# Minibinder mutations against an archaeal NADH:ubiquinone oxidoreductase subunit

The target is the NADH:ubiquinone oxidoreductase 30kDa subunit domain-containing protein of a Thermoproteota archaeon, possibly a single domain of it.

Target sequence: MVREMSGETLESMIPWAEEVREERTGVIEVRVPREKLRDTVLAVKRAYGMIQASMITGTDFGDRFELAYFIWLHSPKVYVVLKTSCPRDSPEVDTLVDMIPGVHIYENEVYDLLGVNFRGNDRLVSPFLKPETMRPDEYPLRKDWRRGDAK

Starting binder sequence: DEELFDYVYNFFEDVADIVSITDYSEDQKDFLLDRWAELLVRMAEDYGGNPEEFEERLNFKIEQAKEQFQ

The predicted pose of the binder on its target:
């Protein structure tokens, strides 16, 4: 029998969560400190096995970036939207490349377009999604982005 | 190869679906779709895909997704 998944179940597995909210049946939002990001993914993998990243998004709030990991849990057929923040002054989180198959391409997207470093991923490249003509310090996902005026 | 294009198309569709529900600006969403489409076409070229053919076939989907952002 497949184990049921709910916000209460996630809260018991992730006692360090700052917030757990069921958006609707099968979609659960979880917020954690960035220092607990890997511990959260480990707990979910141990309980439910096969997981898949569908995307990472990054939102610029001015003084911090918020990352949202869209994670599909195959066994319970639930989406977990895992959120964490990093300061704009120290924009980094630990990599998940060793834990979630296929996540590298999405870490590289956020690294390239928002400027977040993923500690432990030594294969991040830039330009990746940026056009080759874009400046290295131009980050299209930042909220005050304007198309570059080179010269 | 038709199997290679199906992979590109399905990958792009997943990206577009998630982008459509973000709080990114319309310009940022358009930028992301264009850049992901170009990346996927370039990746498929490494496996023998024809970039001009794949870009043309994907273009209809790109324009559909952009219209939904409005």
């Amino acid at each position: 029998m497949v184990r049921e998944m709910s916000g209460e179940t996630l809260e018991s597995m992730i006692p360090w969560a700052e917030e757990v909210r069921e958006e609707r049946t099968g979609v659960i939002e979880v917020r954690v400190p960035r220092e607990k990001l890997r511990d959260t993914v480990l707990a979910v993998k141990r309980a439910y096995g096969m997981i898949q990243a569908s995307m990472i998004t990054g939102t610029d709030f001015g003084d911090r970036f918020e990352l949202a990991y869209f994670i599909w849990l195959h066994s319970p057929k639930v989406y977990v939207v895992l959120k964490t923040s990093c300061p704009r002054d120290s924009p980094e989180v630990d990599t998940l490349v060793d834990m979630i198959p296929g996540v590298h391409i999405y870490e590289n997207e956020v690294y390239d377009l928002l400027g977040v470093n993923f500690r432990g991923n030594d294969r991040l490249v830039s330009p990746f999604l940026k056009p080759e003509t874009m400046r290295p310090d131009e980050y299209p996902l930042r909220k005050d982005w304007r198309r570059g005026d080179a010269k | 190869d038709e199997e290679l294009f199906d992979y590109v198309y399905n990958f792009f569709e997943d990206v577009a679906d998630i982008v459509s529900i973000t709080d990114y600006s319309e310009d940022q969403k358009d930028f992301l779709l264009d850049r992901w489409a170009e990346l996927l076409v370039r990746m498929a070229e490494d496996y023998g895909g024809n970039p001009e053919e794949f870009e043309e076939r994907l273009n209809f989907k790109i324009e559909q997704a952009k219209e939904q952002f409005q």

All structures and binding outcomes below come from computation, and none has been measured.

## 1. F11R and L39F

Mutating the binder with F11R and L39F is predicted to be severely damaging. In the starting design, F11 in the first helix rests on target Y106, and L39 in the second lies against target F128 and L129. The variant has no reliable binding mode. A charge may be a poor substitute for a nonpolar contact at position 11, but the two mutations are not separated here.

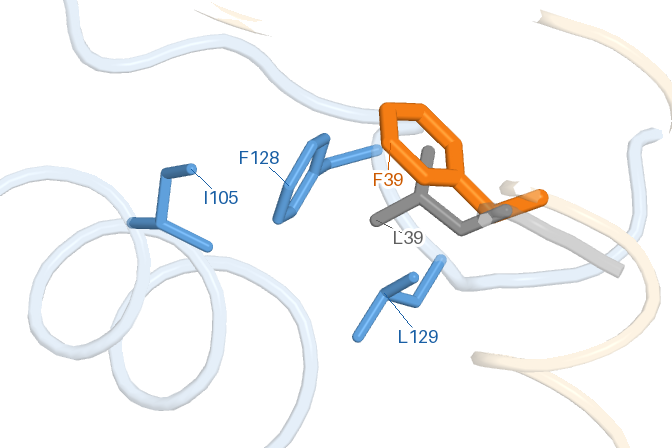
L39F beside target I105, F128 and L129, with the old side chain in gray, the new one in orange and target residues in blue. Each close-up shows one of several predicted models, with close polar atoms joined by dashes; the discussion ignores those that don't recur across predictions.

## 2. F11Y and L39F

F11Y with L39F is predicted to be damaging. The model again cannot place the binder with confidence, although tyrosine keeps a ring that could meet target Y106. The loss is smaller than in step 1, which differs only at position 11, so tyrosine appears less disruptive there than arginine.

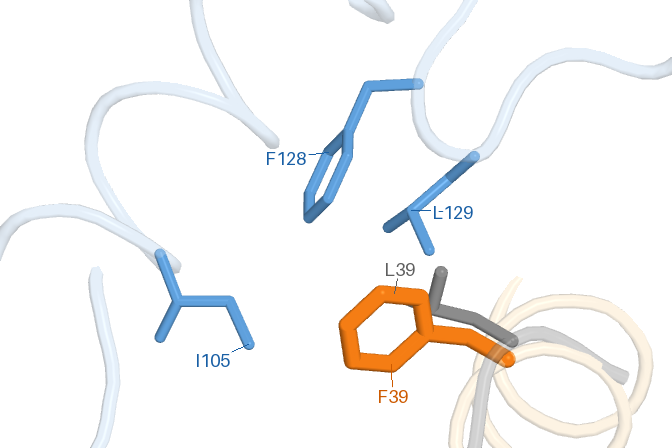
L39F with target I105, F128 and L129.

## 3. D27E and L32Q

Heavy damage is predicted for D27E and L32Q. In the binder's second helix, D27 only grazes target R147, whereas L32 makes a hydrophobic contact with target L141. No dependable pose remains. Placing a polar amide against a leucine seems a likelier cause than lengthening a peripheral acid.

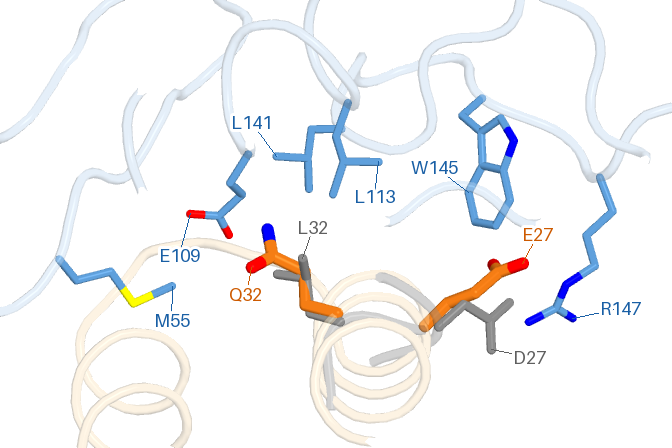
L32Q and D27E, overlaid on the earlier pose, with target M55, E109, L113, L141, W145 and R147.

## 4. I21Y and F31M

The combination of I21Y and F31M is predicted to be highly damaging. Binder I21 originally contacts target F70, and binder F31 sits among target L113, P131, M134, P140 and W145. The variant's placement is uncertain. Flexible methionine may fill that hydrophobic pocket less well than a ring, though I21Y could also be responsible.

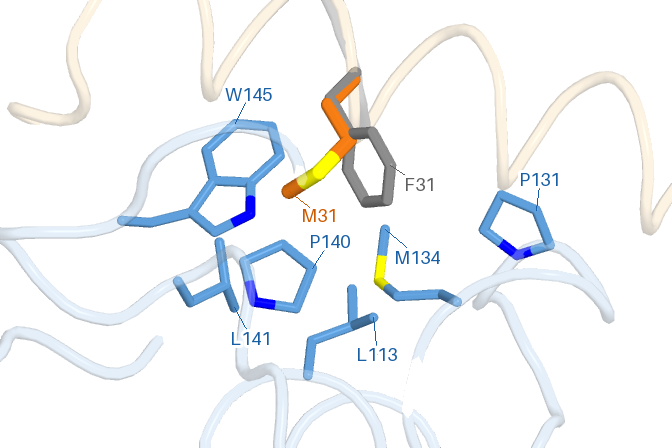
F31M, overlaid on the earlier pose, with target L113, P131, M134, P140, L141 and W145.

## 5. D14N and L39F

D14N together with L39F is predicted to be advantageous, and this variant becomes the working design. In the first helix, D14 has no stable partner, but N14 forms a hydrogen bond to the backbone of target S54. F39 keeps the leucine's contacts with target F128 and L129 and also reaches I105. Either mutation could supply the gain. The result also suggests that the losses in steps 1 and 2 arise at position 11.

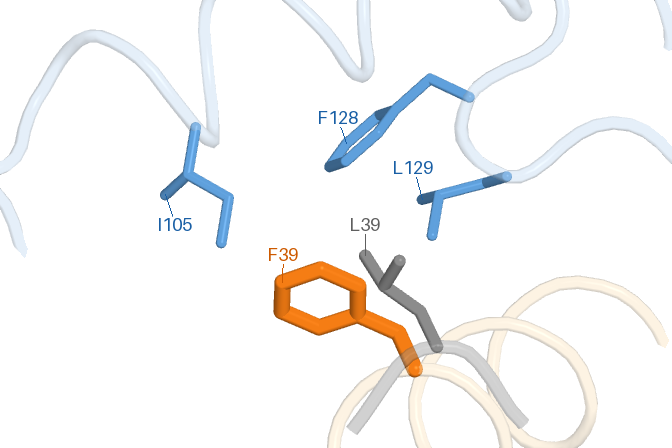
L39F among target I105, F128 and L129.

## 6. N14Q and I21W

N14Q and I21W are predicted to be tolerated, without improving on the working design, and are not kept. Q14 retains the backbone hydrogen bond to target S54, packs against that residue and bonds to target Y106. W21 spans target F70 and Y79, where isoleucine meets only F70. There is apparently room for larger side chains, but the added contacts bring no net benefit.

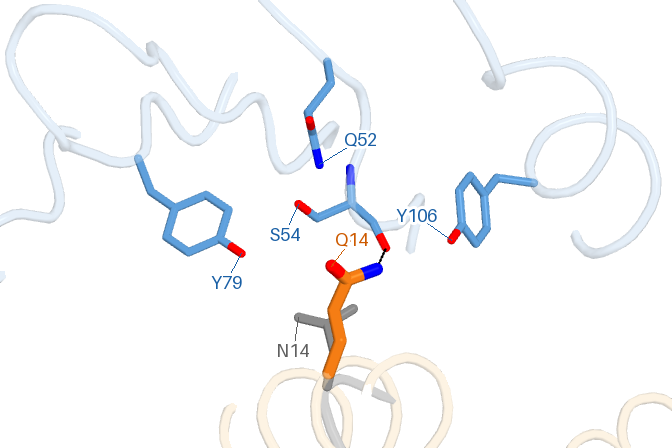
N14Q with target Q52, S54, Y79 and Y106.

## 7. Y24L and F31K

The model predicts that Y24L with F31K is very damaging. Y24, in the loop between the binder's first two helices, lies against target G58 and L141 and hydrogen-bonds to the G58 backbone. Leucine lacks its hydroxyl, and lysine brings a charge to the hydrophobic pocket that holds binder F31. Either could explain why no convincing complex emerges.

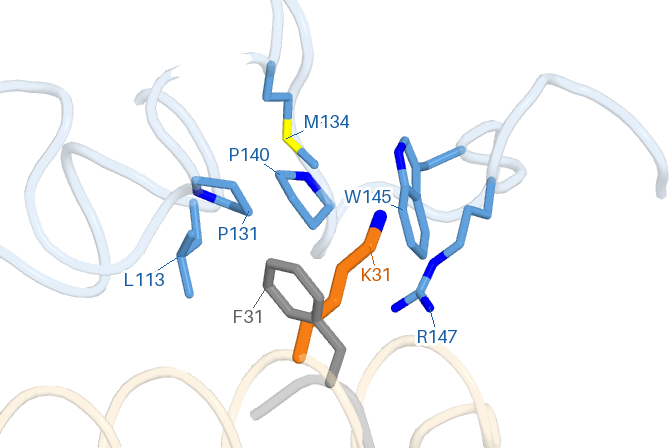
F31K, overlaid on the earlier pose, with target L113, P131, M134, P140, W145 and R147.

## 8. I21V and Q28M

Pairing I21V with Q28M is predicted to be strongly damaging. Q28, early in the binder's second helix, bonds to the backbone of target P140 and R142 and leans on W145. Methionine has no amide for such bonds, while the shorter valine may lose touch with target F70. The pose becomes unreliable, and the two effects cannot be disentangled.

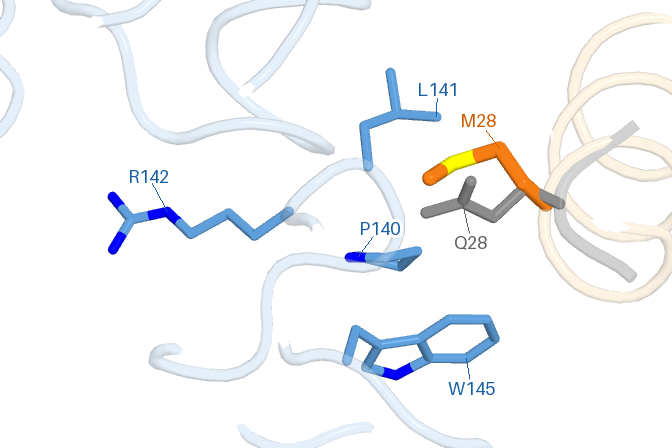
Q28M, overlaid on the earlier pose, with target P140, L141, R142 and W145.

## 9. N14D and K29R

N14D and K29R are predicted to be neutral, so the working design stays as it is. Restoring aspartate removes the hydrogen bond to target S54, and binder Y24 also stops packing against target G58. Neither lysine nor arginine at position 29 steadily engages the target. Unless K29R hides a loss, the N14 bond matters little and L39F probably supplies most of the gain in step 5.

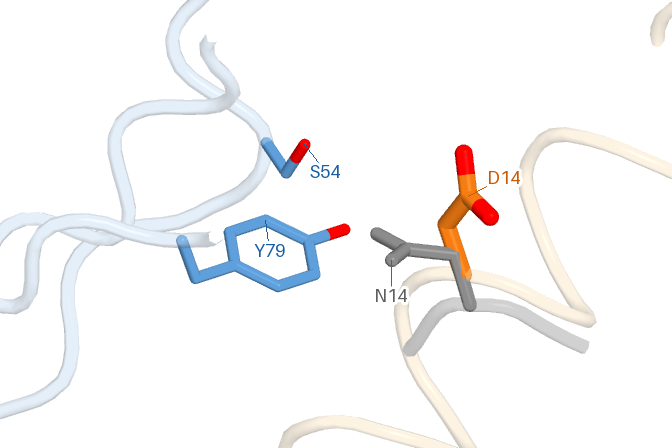
N14D with target S54 and Y79.

## 10. Y24D and W36L

Severe damage is the prediction for Y24D and W36L. In the binder's second helix, W36 lies against target I105, Y106, E109 and L129 and donates a hydrogen bond to E109. Leucine offers less surface and no donor, while aspartate replaces the Y24 ring with a short acid beside target L141. With both aromatic residues gone, the model finds no trustworthy pose.

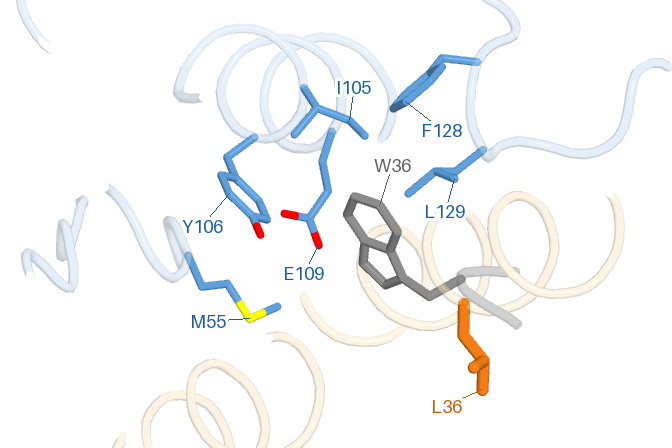
W36L, overlaid on the earlier pose, with target M55, I105, Y106, E109, F128 and L129.

## 11. F31Q and L32V

F31Q plus L32V is predicted to be markedly damaging, and the binder adopts a different pose. Q31 leaves the pocket around target P131 and P140 and merely brushes target D60 and K143. V32 meets target T59 instead of L141. The original arrangement seems to depend on enough hydrophobic bulk at these neighboring binder positions.

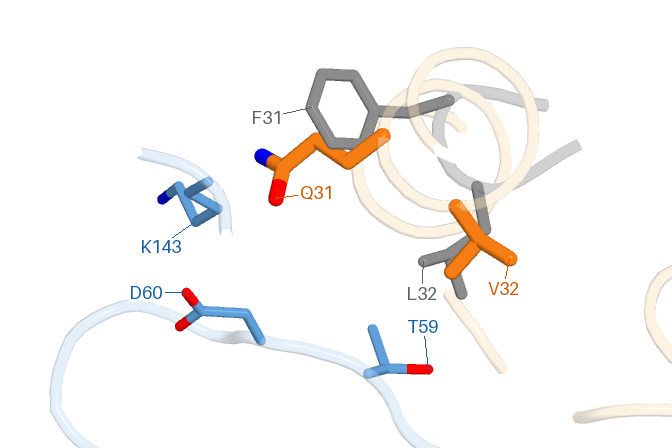
F31Q and L32V with target T59, D60 and K143, the old binder being overlaid on the new pose.

## 12. F31L and F39L

Together, F31L and F39L are predicted to be deeply damaging, leaving the binder's position unresolved. Both keep a hydrophobic side chain but remove a ring, one from the pocket around target P131 and the other from the patch of target I105, F128 and L129. Reduced packing is a plausible cause, but this step does not show which site matters more.

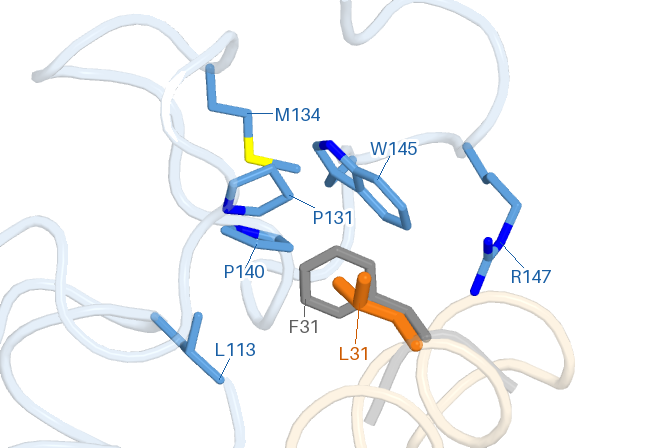
F31L with target L113, P131, M134, P140, W145 and R147.

## 13. F11I and T22S

F11I and T22S are predicted to be advantageous, and both enter the working design. I11 packs against target I105, where F11 rests on Y106. In the loop, S22 keeps only a faint version of the threonine's contact with target T57.

Elsewhere, binder N14 trades its hydrogen bond to target S54 for packing, Q28 loses its bond to target R142, and F39 no longer reaches target I105. A compact branched residue may suit position 11, but the contacts do not clearly account for the gain or assign it to either mutation.

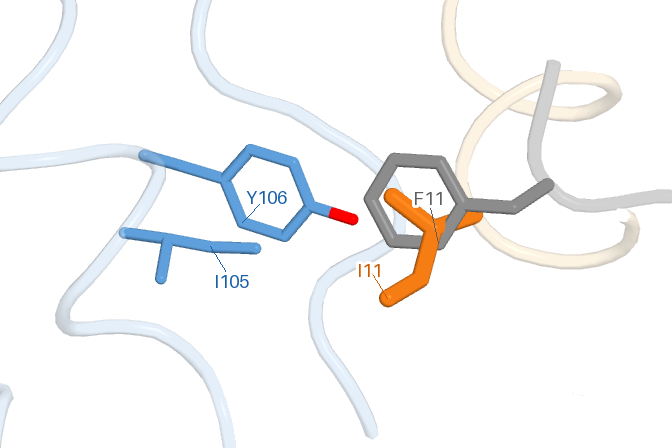
F11I with target I105 and Y106.

## 14. R57L and F69Y

An advantage is predicted for R57L with F69Y, and the pair is carried forward. Both positions lie in the binder's third helix and have no steady contact with the target before or after mutation. Interface contacts therefore do not explain the result, although an effect on the binder's own fold is possible.

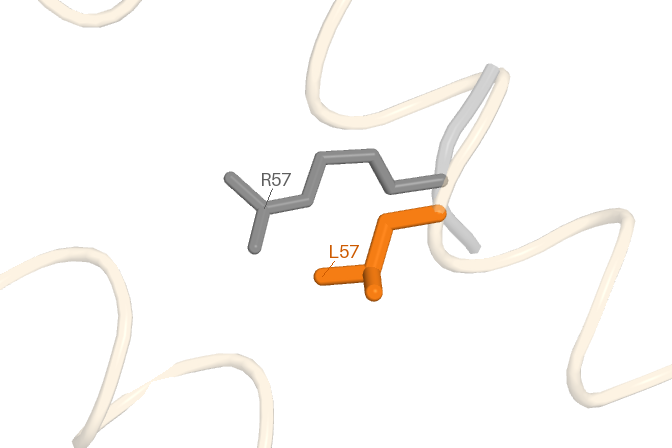
R57L, with no target residue close enough to be drawn.

## 15. N14D and W36F

N14D combined with W36F is predicted to be severely damaging. D14 packs against target S54 just as N14 does. F36 still meets target Y106, E109 and L129, but loses both the I105 contact and the hydrogen bond to E109. Since N14D is tolerated in step 9, W36F is the probable cause, suggesting that this site needs tryptophan's size, its indole NH or both.

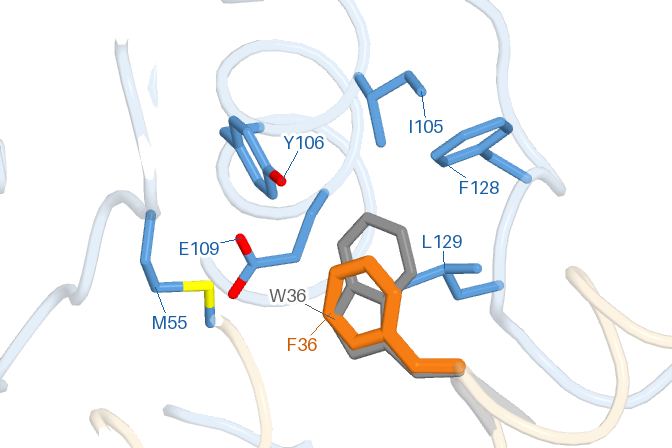
W36F with target M55, I105, Y106, E109, F128 and L129.

## 16. S20V and I21E

For S20V and I21E, the predicted effect is strongly damaging. Position 20 has no stable target contact in either form, and E21 gives up the light contact that I21 now makes with target R24. The pose shifts, and binder V19 parts from target M55. An acid at the edge of this hydrophobic patch may unsettle the first helix, though S20V may contribute.

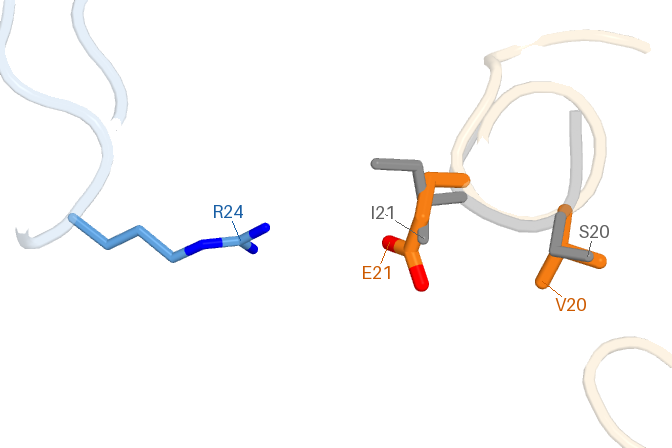
I21E and S20V near target R24.

## 17. Y24D and F39L

Introducing Y24D and F39L is predicted to be highly damaging, with no well-defined complex. The first removes the ring that now covers target T57, G58 and L141, along with the hydroxyl available to the G58 backbone. The second shrinks the side chain facing target F128 and L129. Each also appears in an earlier damaging pair, so both are suspect.

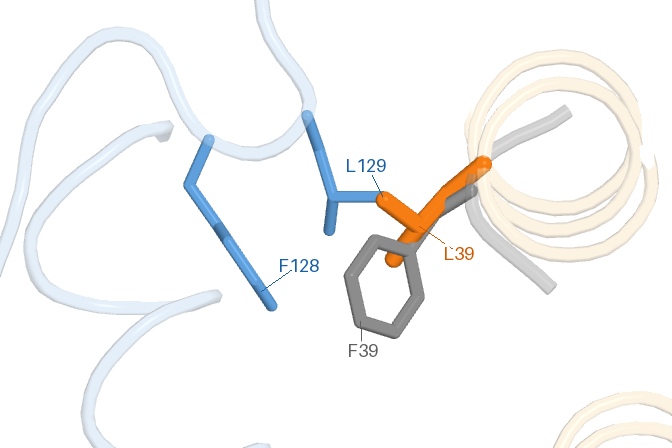
F39L with target F128 and L129.

## 18. D1N and D23E

Little change is predicted from D1N and D23E, which are tolerated but not adopted. The binder's first residue has no lasting target contact either way. In the loop, the longer E23 just reaches target T59 and F61, and binder Q28 gains a hydrogen bond to the backbone of target L141. These additions appear too minor to matter.

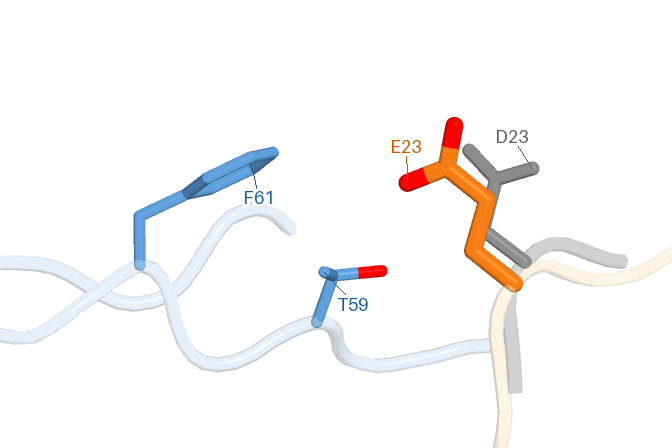
D23E with target T59 and F61.

## 19. I11T and F31L

I11T with F31L is predicted to be tolerated, and the working design is unchanged. I11 by now only skims target I105 and Y106, and T11 keeps a slight contact with Y106. L31 holds on to target P131, P140 and W145 but loses L113 and M134. A ring is thus not essential at position 31, which points toward F39L as the main problem in step 12, although the surrounding sequence differs.

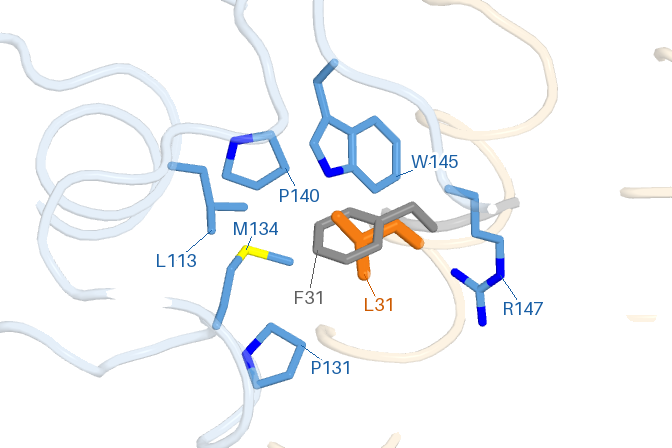
F31L with target L113, P131, M134, P140, W145 and R147.

## Final design

The best design is that of step 14, carrying F11I, D14N, T22S, L39F, R57L and F69Y. It is predicted to be far better than the starting binder, with a confidently modelled interface.

Final binder sequence: DEELFDYVYNIFENVADIVSISDYSEDQKDFLLDRWAEFLVRMAEDYGGNPEEFEELLNFKIEQAKEQYQ

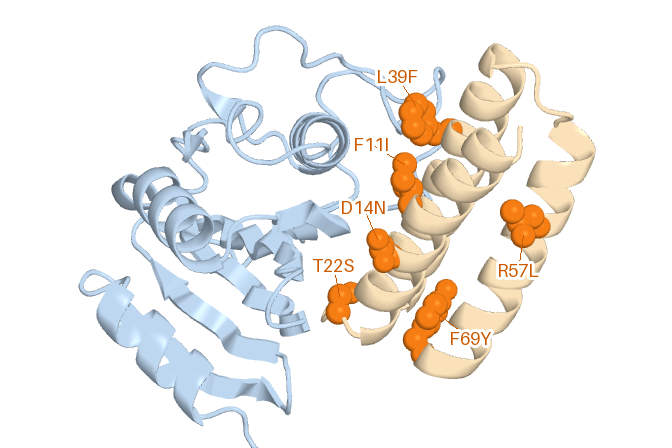
The final complex, with the target in pale blue, the binder in pale orange and side chains that differ from the start as orange spheres.

## What the target wants from a binder

The predictions favor a largely hydrophobic face on the binder's second helix. They support tryptophan at 36, bonded to target E109, and phenylalanine at 39, against target F128 and L129. Position 31 accepts phenylalanine or leucine in the pocket around target P131, and leucine at 32 covers target L141.

Backbone hydrogen bonds accompany this packing, from binder Y24 to target G58, Q28 to target P140 and R35 to target L129. In the first helix, binder V15, I18 and V19 cover target M55, with I18 also reaching F70. These nonpolar residues and R35 are never mutated, so their importance is inferred from contacts alone. Position 11 does well with isoleucine or threonine, and position 14 is permissive.

Because every mutation is tested in a pair, the warnings are inferences. The predictions disfavor arginine or tyrosine at 11, an acid at 21, loss of Y24 or the Q28 amide, polar or charged residues at 31 and 32, and smaller side chains at 36 or 39.